The target was a DUF1878 family protein from Bacillaceae.

Target sequence: MDHLLTRIEKLEYHQTLLMKMIRSAGFEFDRLVITHNLGQPEVEEFLIMCEELNKEMLEQKAEKFIFYAPLFVQFKRRLTPKLDHREVIEACLKQRIFPELMDKLKRNIED

Starting minibinder sequence: GREAIRRFRRVADVSAEIARRIPAASRSASGEASRRNVRLTAEAFAVHLAEVLNVPADLRREFGQ

In silico complex, binder last:
């Protein structure tokens, strides 16, 4: 892979996020992406993980058996080491990215 | 190649545009949420700009001037 072209692609992606932030408020997740140097593929992987966990959460609600600790363990394990899970959960809540899931995950954060 | 140079030139142009828009957004921010958003944007842009400034040396080595 051409490292220079990959760096330029990432800069182009971050510029699209910066323009979004200028036009609207509350893009705390977009800020984390830029400041922790995530590329678009890494963000897409994160969102796919969240969708899978969200589907699992909804299935548990339908069965009237809700046990969130395993979802939290999966989230922490699969999250890129570039990001802190506490910061990501809060940023997603503020940007309304999977807000019900993130609310449940937040309840498992230790004091 | 010439494609990397052209794409980077566009990145530099867009960076200059963002640099102009952030002070304008700051002047028009009228509430706590708006001011926070401008501050978050400025912080992210500073990180972005540092990375943009690291690319020219690599472009010169790989493709020449």
């Amino acid at each position: 892979m051409d490292h220079l072209l990959t760096r330029i692609e990432k800069l182009e992606y971050h510029q699209t996020l910066l323009m979004k932030m200028i036009r609207s408020a509350g893009f705390e997740f977009d800020r984390l992406v830029i400041t922790h140097n995530l590329g678009q593929p890494e963000v897409e992987e994160f969102l796919i993980m969240c969708e899978e966990l969200n589907k699992e959460m909804l299935e548990q609600k339908a069965e009237k058996f809700i046990f969130y600790a395993p979802l939290f363990v999966q989230f922490k394990r699969r999250l890129t080491p570039k990001l802190d899970h506490r910061e990501v959960i809060e940023a997603c809540l503020k940007q309304r990215i999977f807000p019900e899931l993130m609310d449940k995950l937040k309840r498992n954060i230790e004091d | 190649g010439r494609e990397a140079i052209r794409r980077f030139r566009r990145v530099a142009d867009v960076s200059a545009e963002i640099a102009r828009r952030i002070p304008a957004a700051s002047r028009s921010a009228s509430g706590e949420a708006s001011r926070r958003n401008v501050r978050l944007t400025a912080e992210a842009f500073a990180v972005h700009l540092a990375e943009v400034l690291n690319v020219p040396a690599d472009l010169r080595r790989e493709f020449g001037q």

All structures and binding outcomes described here were predicted by computation, not measured in an assay.

## Mutant 1

Mutating the binder's glutamate 17 to arginine loosened its predicted grip on the target. Both side chains, on helix 1, only grazed target Met19, so the contacts did not explain the loss. The starting sequence remained the working design.

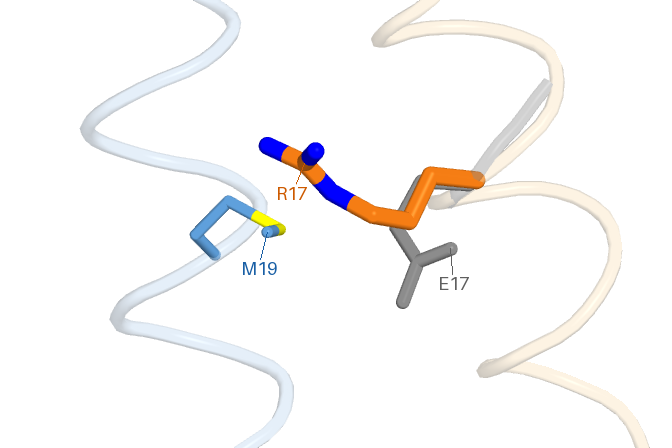
Glutamate 17 (gray, old) to arginine (orange, new), beside Met19 (blue, target). The close-ups each come from a single predicted structure, whose polar contacts are dashed; the text goes by what most predictions agree on, which may be fewer bonds.

## Mutant 2

With valine 11 changed to threonine, predicted affinity went down. Val11, on helix 1, had rested against target Leu11 and Gln15. Threonine kept the Gln15 contacts, including a backbone hydrogen bond, but lost Leu11, probably because a hydroxyl suits leucine less well than the methyl it replaced.

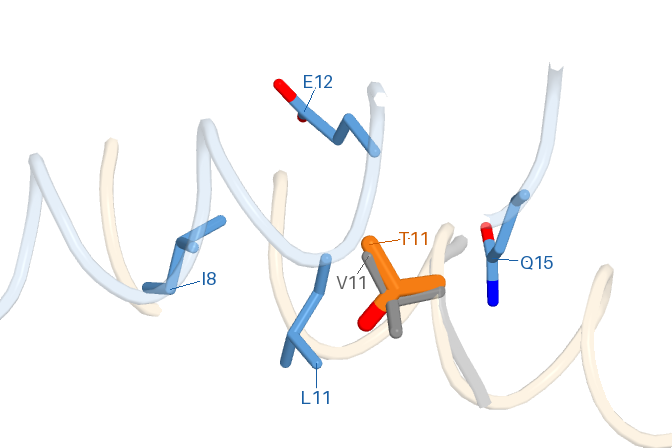
Valine 11 to threonine, with target Ile8, Leu11, Glu12 and Gln15.

## Mutant 3

Carrying arginine 36 to serine, histidine 48 to asparagine and valine 55 to leucine, the binder was greatly impaired in predicted binding. On helix 2, Arg36 had formed a salt bridge with target Glu28, His48 had nestled against target Leu11, Gln15 and Leu18, and Val55 had made only glancing contact. The mutant could not be placed reliably on the target, and no single mutation could be blamed.

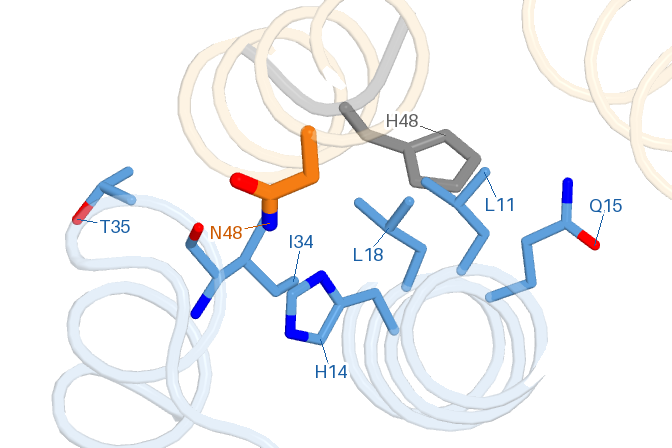
Histidine 48 to asparagine, overlaid on the earlier pose near target Leu11, Gln15 and Leu18.

## Mutant 4

The arginine 7 to lysine mutation sharply reduced predicted affinity. The binder's Arg7, on helix 1, had formed salt bridges with target Glu9 and Glu12. Lysine keeps the charge, so arginine's reach and broad hydrogen-bonding group may have mattered, although the mutant's pose was too uncertain to tell.

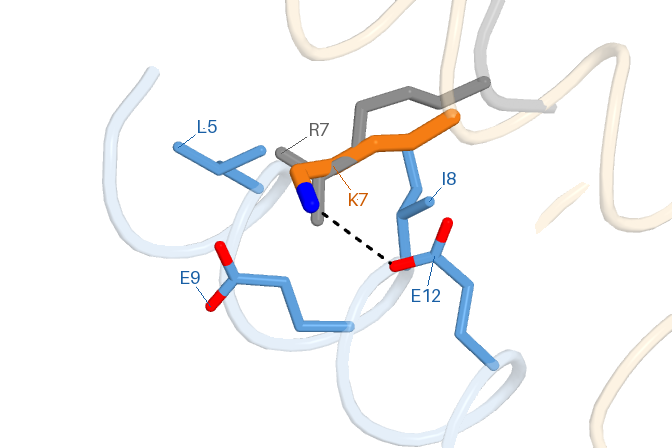
Arginine 7 to lysine, near target Glu9 and Glu12.

## Mutant 5

Calculations indicated that changing arginine 21 to glutamate favored complex formation. Arg21, on helix 1, had lain against target Met19 and Ile22, whereas glutamate kept only Ile22. Packing did not explain the gain, but a negative charge may have better suited the neighborhood of target Arg23. This mutant became the working design.

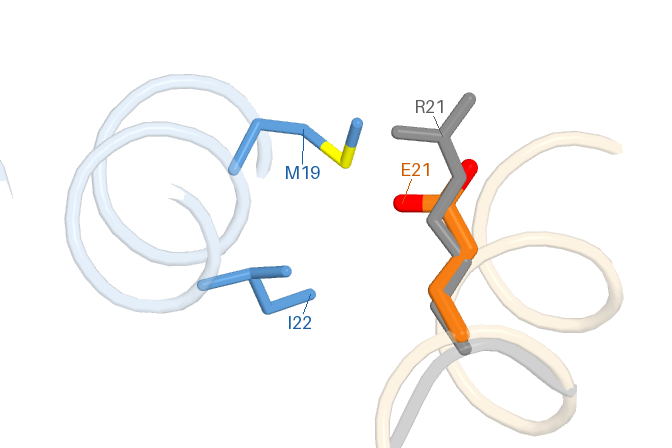
Arginine 21 to glutamate, with target Met19 and Ile22.

## Mutant 6

Three mutations, alanine 4 to valine, leucine 40 to glutamine and asparagine 54 to arginine, together tightened the predicted grip. Positions 4 and 54 still only brushed the target, and position 40 stayed against target Arg31.

Elsewhere on helix 2, Asn37 gained a hydrogen bond to the backbone of target Met21 and contact with Ala25, while binder Thr41 reached target Ile22. These gains may have outweighed losses that included binder Arg36's salt bridge. No mutation could be credited alone, and all three were carried forward.

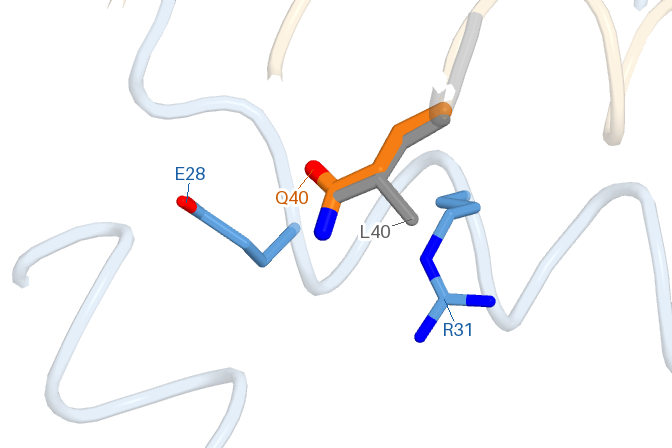
Leucine 40 to glutamine, with target Glu28 and Arg31.

## Mutant 7

With serine 26 changed to glycine, predicted affinity fell steeply. Neither residue made steady target contact, yet binder Thr41 lost target Ile22 and binder Phe63 lost target Met1. Glycine's flexibility may have unsettled helix 1 and the helix beside it.

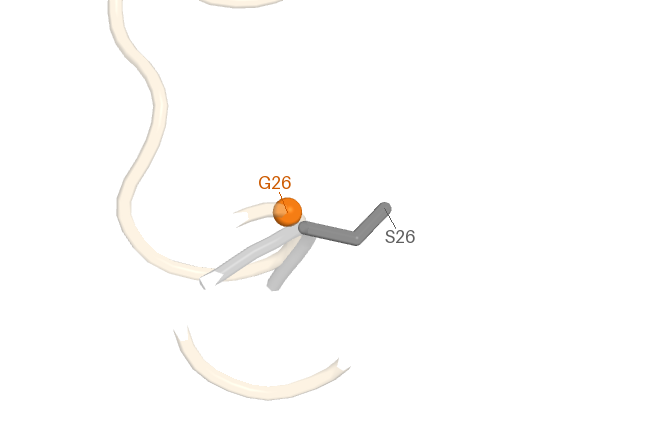
Serine 26 to glycine, with no target residue nearby.

## Mutant 8

Carrying alanine 19 to glycine, the binder was far poorer in predicted binding than the working design. This helix 1 position also lay off the interface, but binder Asn37 and Thr41 lost target Ala25 and Ile22, respectively. Alanine favors helices much more than glycine does, which suggested a weakened scaffold.

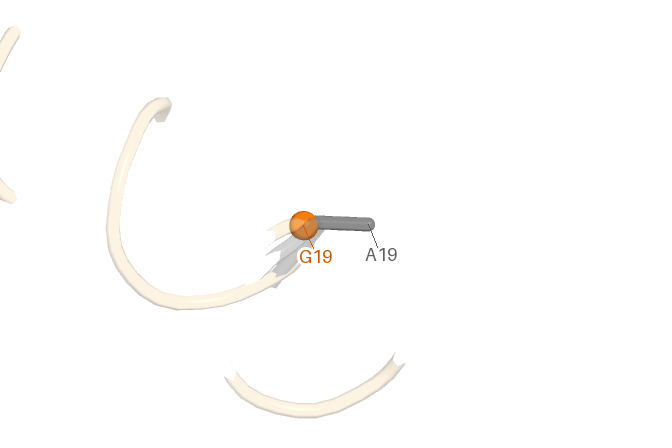
Alanine 19 to glycine, with no target residue close enough to show.

## Mutant 9

The alanine 44 to leucine mutation was about neutral for predicted affinity and was not kept. Ala44, on helix 2, had touched target Ile34, and leucine also reached Met21, Arg31 and Thr35. However, binder Phe45 lost target Leu18 and binder Val47 lost target Thr35, so the added bulk apparently traded some contacts for others.

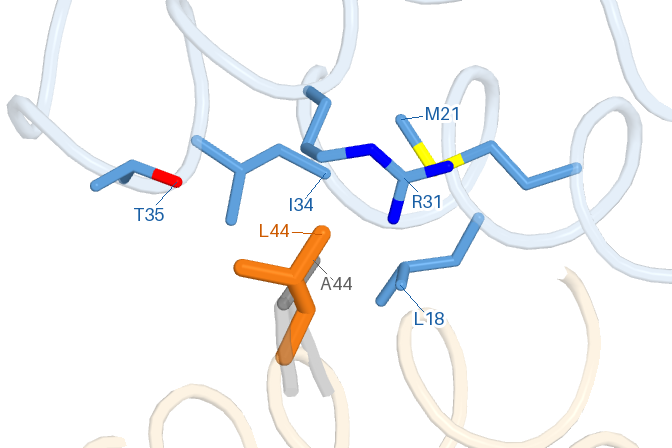
Alanine 44 to leucine, among target Met21, Arg31, Ile34 and Thr35.

## Mutant 10

In the calculations, changing serine 28 to glutamate favored complex formation. Ser28, on helix 1, had lacked a steady partner, whereas glutamate formed a salt bridge with target Arg23. Binder Glu21 also paired with that arginine, and binder Ala25 settled against it. Enclosing this positive charge probably outweighed the lost contact between binder Ile22 and target Ile22. The mutant became the working design.

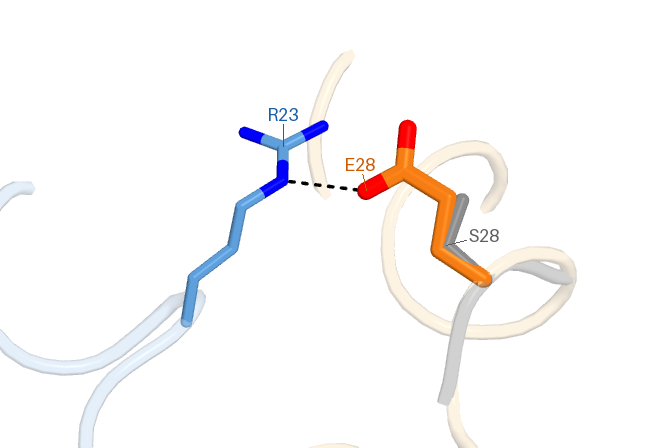
Serine 28 to glutamate, beside target Arg23.

## Mutant 11

Changing arginine 7 to lysine in the new working design greatly loosened its predicted grip. Arginine had paired with target Glu12, while lysine paired with both Glu9 and Glu12 and touched Leu5. Farther along helix 1, however, Glu21, Ala25 and Glu28 all lost target Arg23. As in mutant 4, charge alone seemed insufficient, perhaps because arginine's geometry helped position the helix.

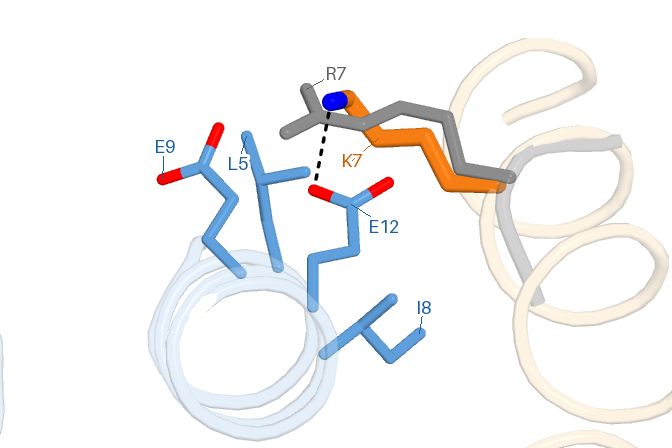
Arginine 7 to lysine, with target Leu5, Ile8, Glu9 and Glu12.

## Mutant 12

With glutamine 40 changed to aspartate, predicted affinity stayed about level. Both residues leaned from helix 2 onto target Arg31, and the added negative charge produced no salt bridge. The working design kept Gln40.

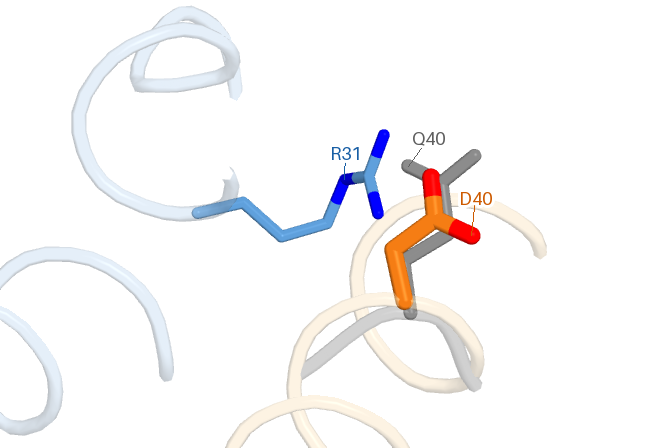
Glutamine 40 to aspartate, beside target Arg31.

## Mutant 13

Carrying asparagine 37 to leucine, the binder was severely impaired in modelled binding. Asn37 had hydrogen-bonded to the backbone of target Met21 and touched Ala25 in the adjoining loop. Leucine, whose side chain cannot form that bond, met target Phe27 instead. Binder Thr41's hydrogen bond and binder Glu28's salt bridge also vanished, suggesting that asparagine anchored this region.

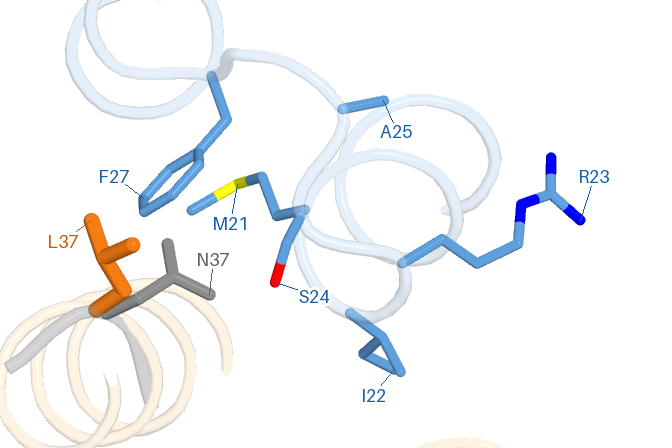
Asparagine 37 to leucine, near target Met21, Ala25 and Phe27.

## Mutant 14

The glutamate 17 to valine mutation greatly reduced predicted affinity. Losing a faint contact with target Met19 hardly explained this. Since arginine had also fared worse here, glutamate may have contributed through its negative charge or by stabilizing helix 1.

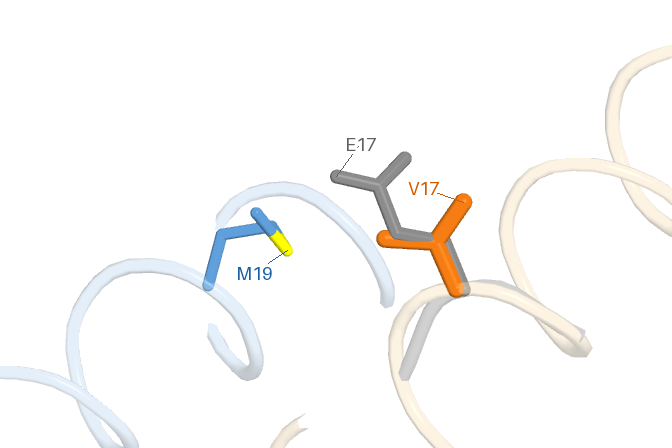
Glutamate 17 to valine, near target Met19.

## Mutant 15

Calculations indicated that glutamine 40 to tryptophan, alanine 44 to asparagine and phenylalanine 63 to tryptophan together strongly disfavored complex formation. On helix 2, Trp40 added target Phe27, Asn44 hydrogen-bonded to target Thr35, and Trp63 reached target Met1. Yet binder Val11, Glu21 and Ala25 lost their packing against target Gln15, Ile22 and Arg23, respectively. The combined bulk may have displaced helix 1.

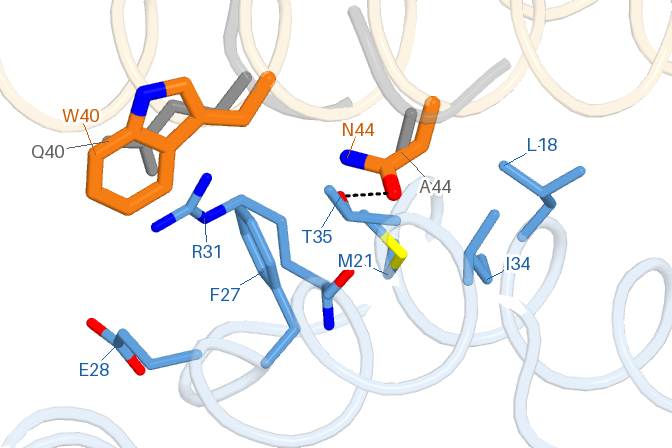
Alanine 44 to asparagine and glutamine 40 to tryptophan, near target Phe27, Arg31, Ile34 and Thr35.

## Mutant 16

Changing isoleucine 18 to tyrosine loosened the predicted grip considerably. Ile18, on helix 1, had fitted among target Gln15, Leu18, Met19 and Ile22. Tyrosine kept these partners and hydrogen-bonded to the Gln15 backbone, but binder Ala25 and Glu28 lost target Arg23. The larger ring probably shifted the helix.

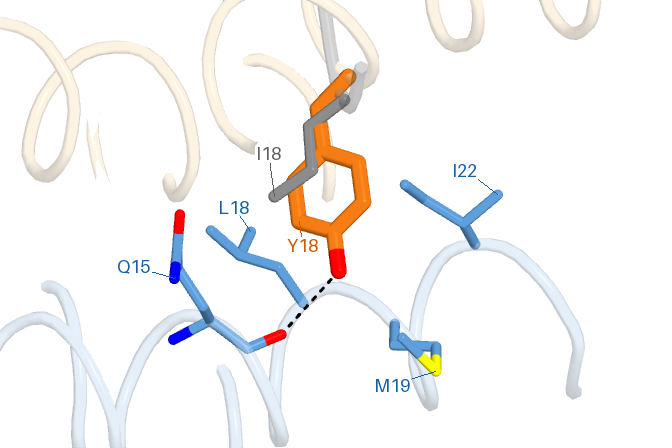
Isoleucine 18 to tyrosine, among target Gln15, Leu18, Met19 and Ile22.

## Mutant 17

With glutamate 62 changed to asparagine, predicted affinity declined. Both residues, late in helix 2, touched target Leu4. Distant contacts gave way, including those of binder Glu21 and Ala25 with target Arg23, for no evident local reason.

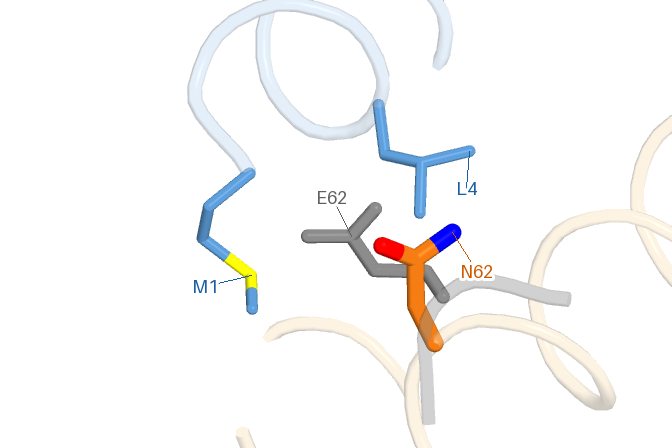
Glutamate 62 to asparagine, with target Met1 and Leu4.

## Mutant 18

Carrying glutamine 40 to arginine, threonine 41 to valine and histidine 48 to tyrosine, the binder was impaired in predicted binding. Arg40 paired with target Glu28 but approached the like-charged Arg31. Val41 lacked threonine's hydrogen bond to the backbone of target Met21. Tyr48 kept histidine's partners and added target His14, while binder Val11 lost its packing and binder Ser15 its hydrogen bond to target Gln15. The mutations' separate effects could not be distinguished.

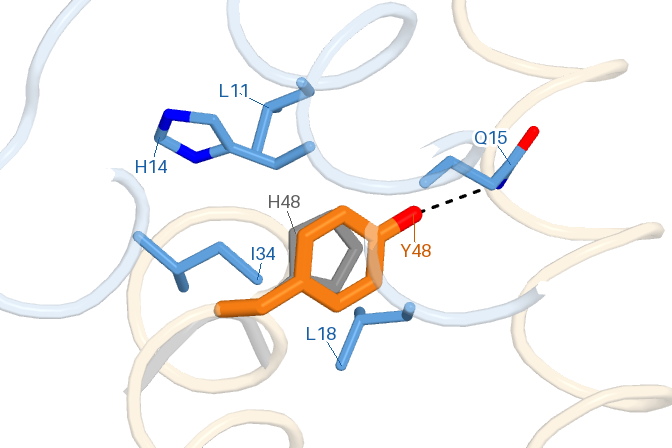
Histidine 48 to tyrosine, near target Leu11, His14, Gln15 and Leu18.

## The final design

Mutant 10 was the best overall, with a confidently modelled interface and far better predicted binding than the start. It carried alanine 4 to valine, arginine 21 to glutamate, serine 28 to glutamate, leucine 40 to glutamine and asparagine 54 to arginine.

Final sequence: GREVIRRFRRVADVSAEIAREIPAASREASGEASRRNVRQTAEAFAVHLAEVLRVPADLRREFGQ

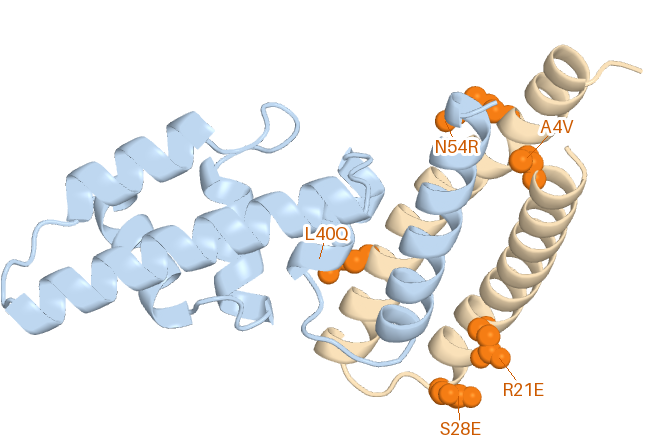
The final complex, with the target pale blue, the binder pale orange and the mutated side chains as orange spheres.

On binder helix 1, the predictions favored arginine at 7 for target Glu12, aliphatic side chains at 11 and 18 for the target surface from Leu11 to Ile22, and glutamates at 21 and 28 around target Arg23. On helix 2, they favored a small hydrogen-bond donor at 37, and probably at 41, for the backbone of target Met21. The favored interface also retained binder Ser15 and His48 at target Gln15, binder Phe45 at target Leu18, and binder Glu51 and Asp58 at target Arg7, though none was tested alone.

Aspartate at 40 and leucine at 44 were tolerated without predicted benefit. The predictions disfavored lysine at 7, glycine at 19 or 26, the replacements tried for binder Glu17 and Glu62, and bulky residues that gained local contacts while weakening the hold on target Arg23.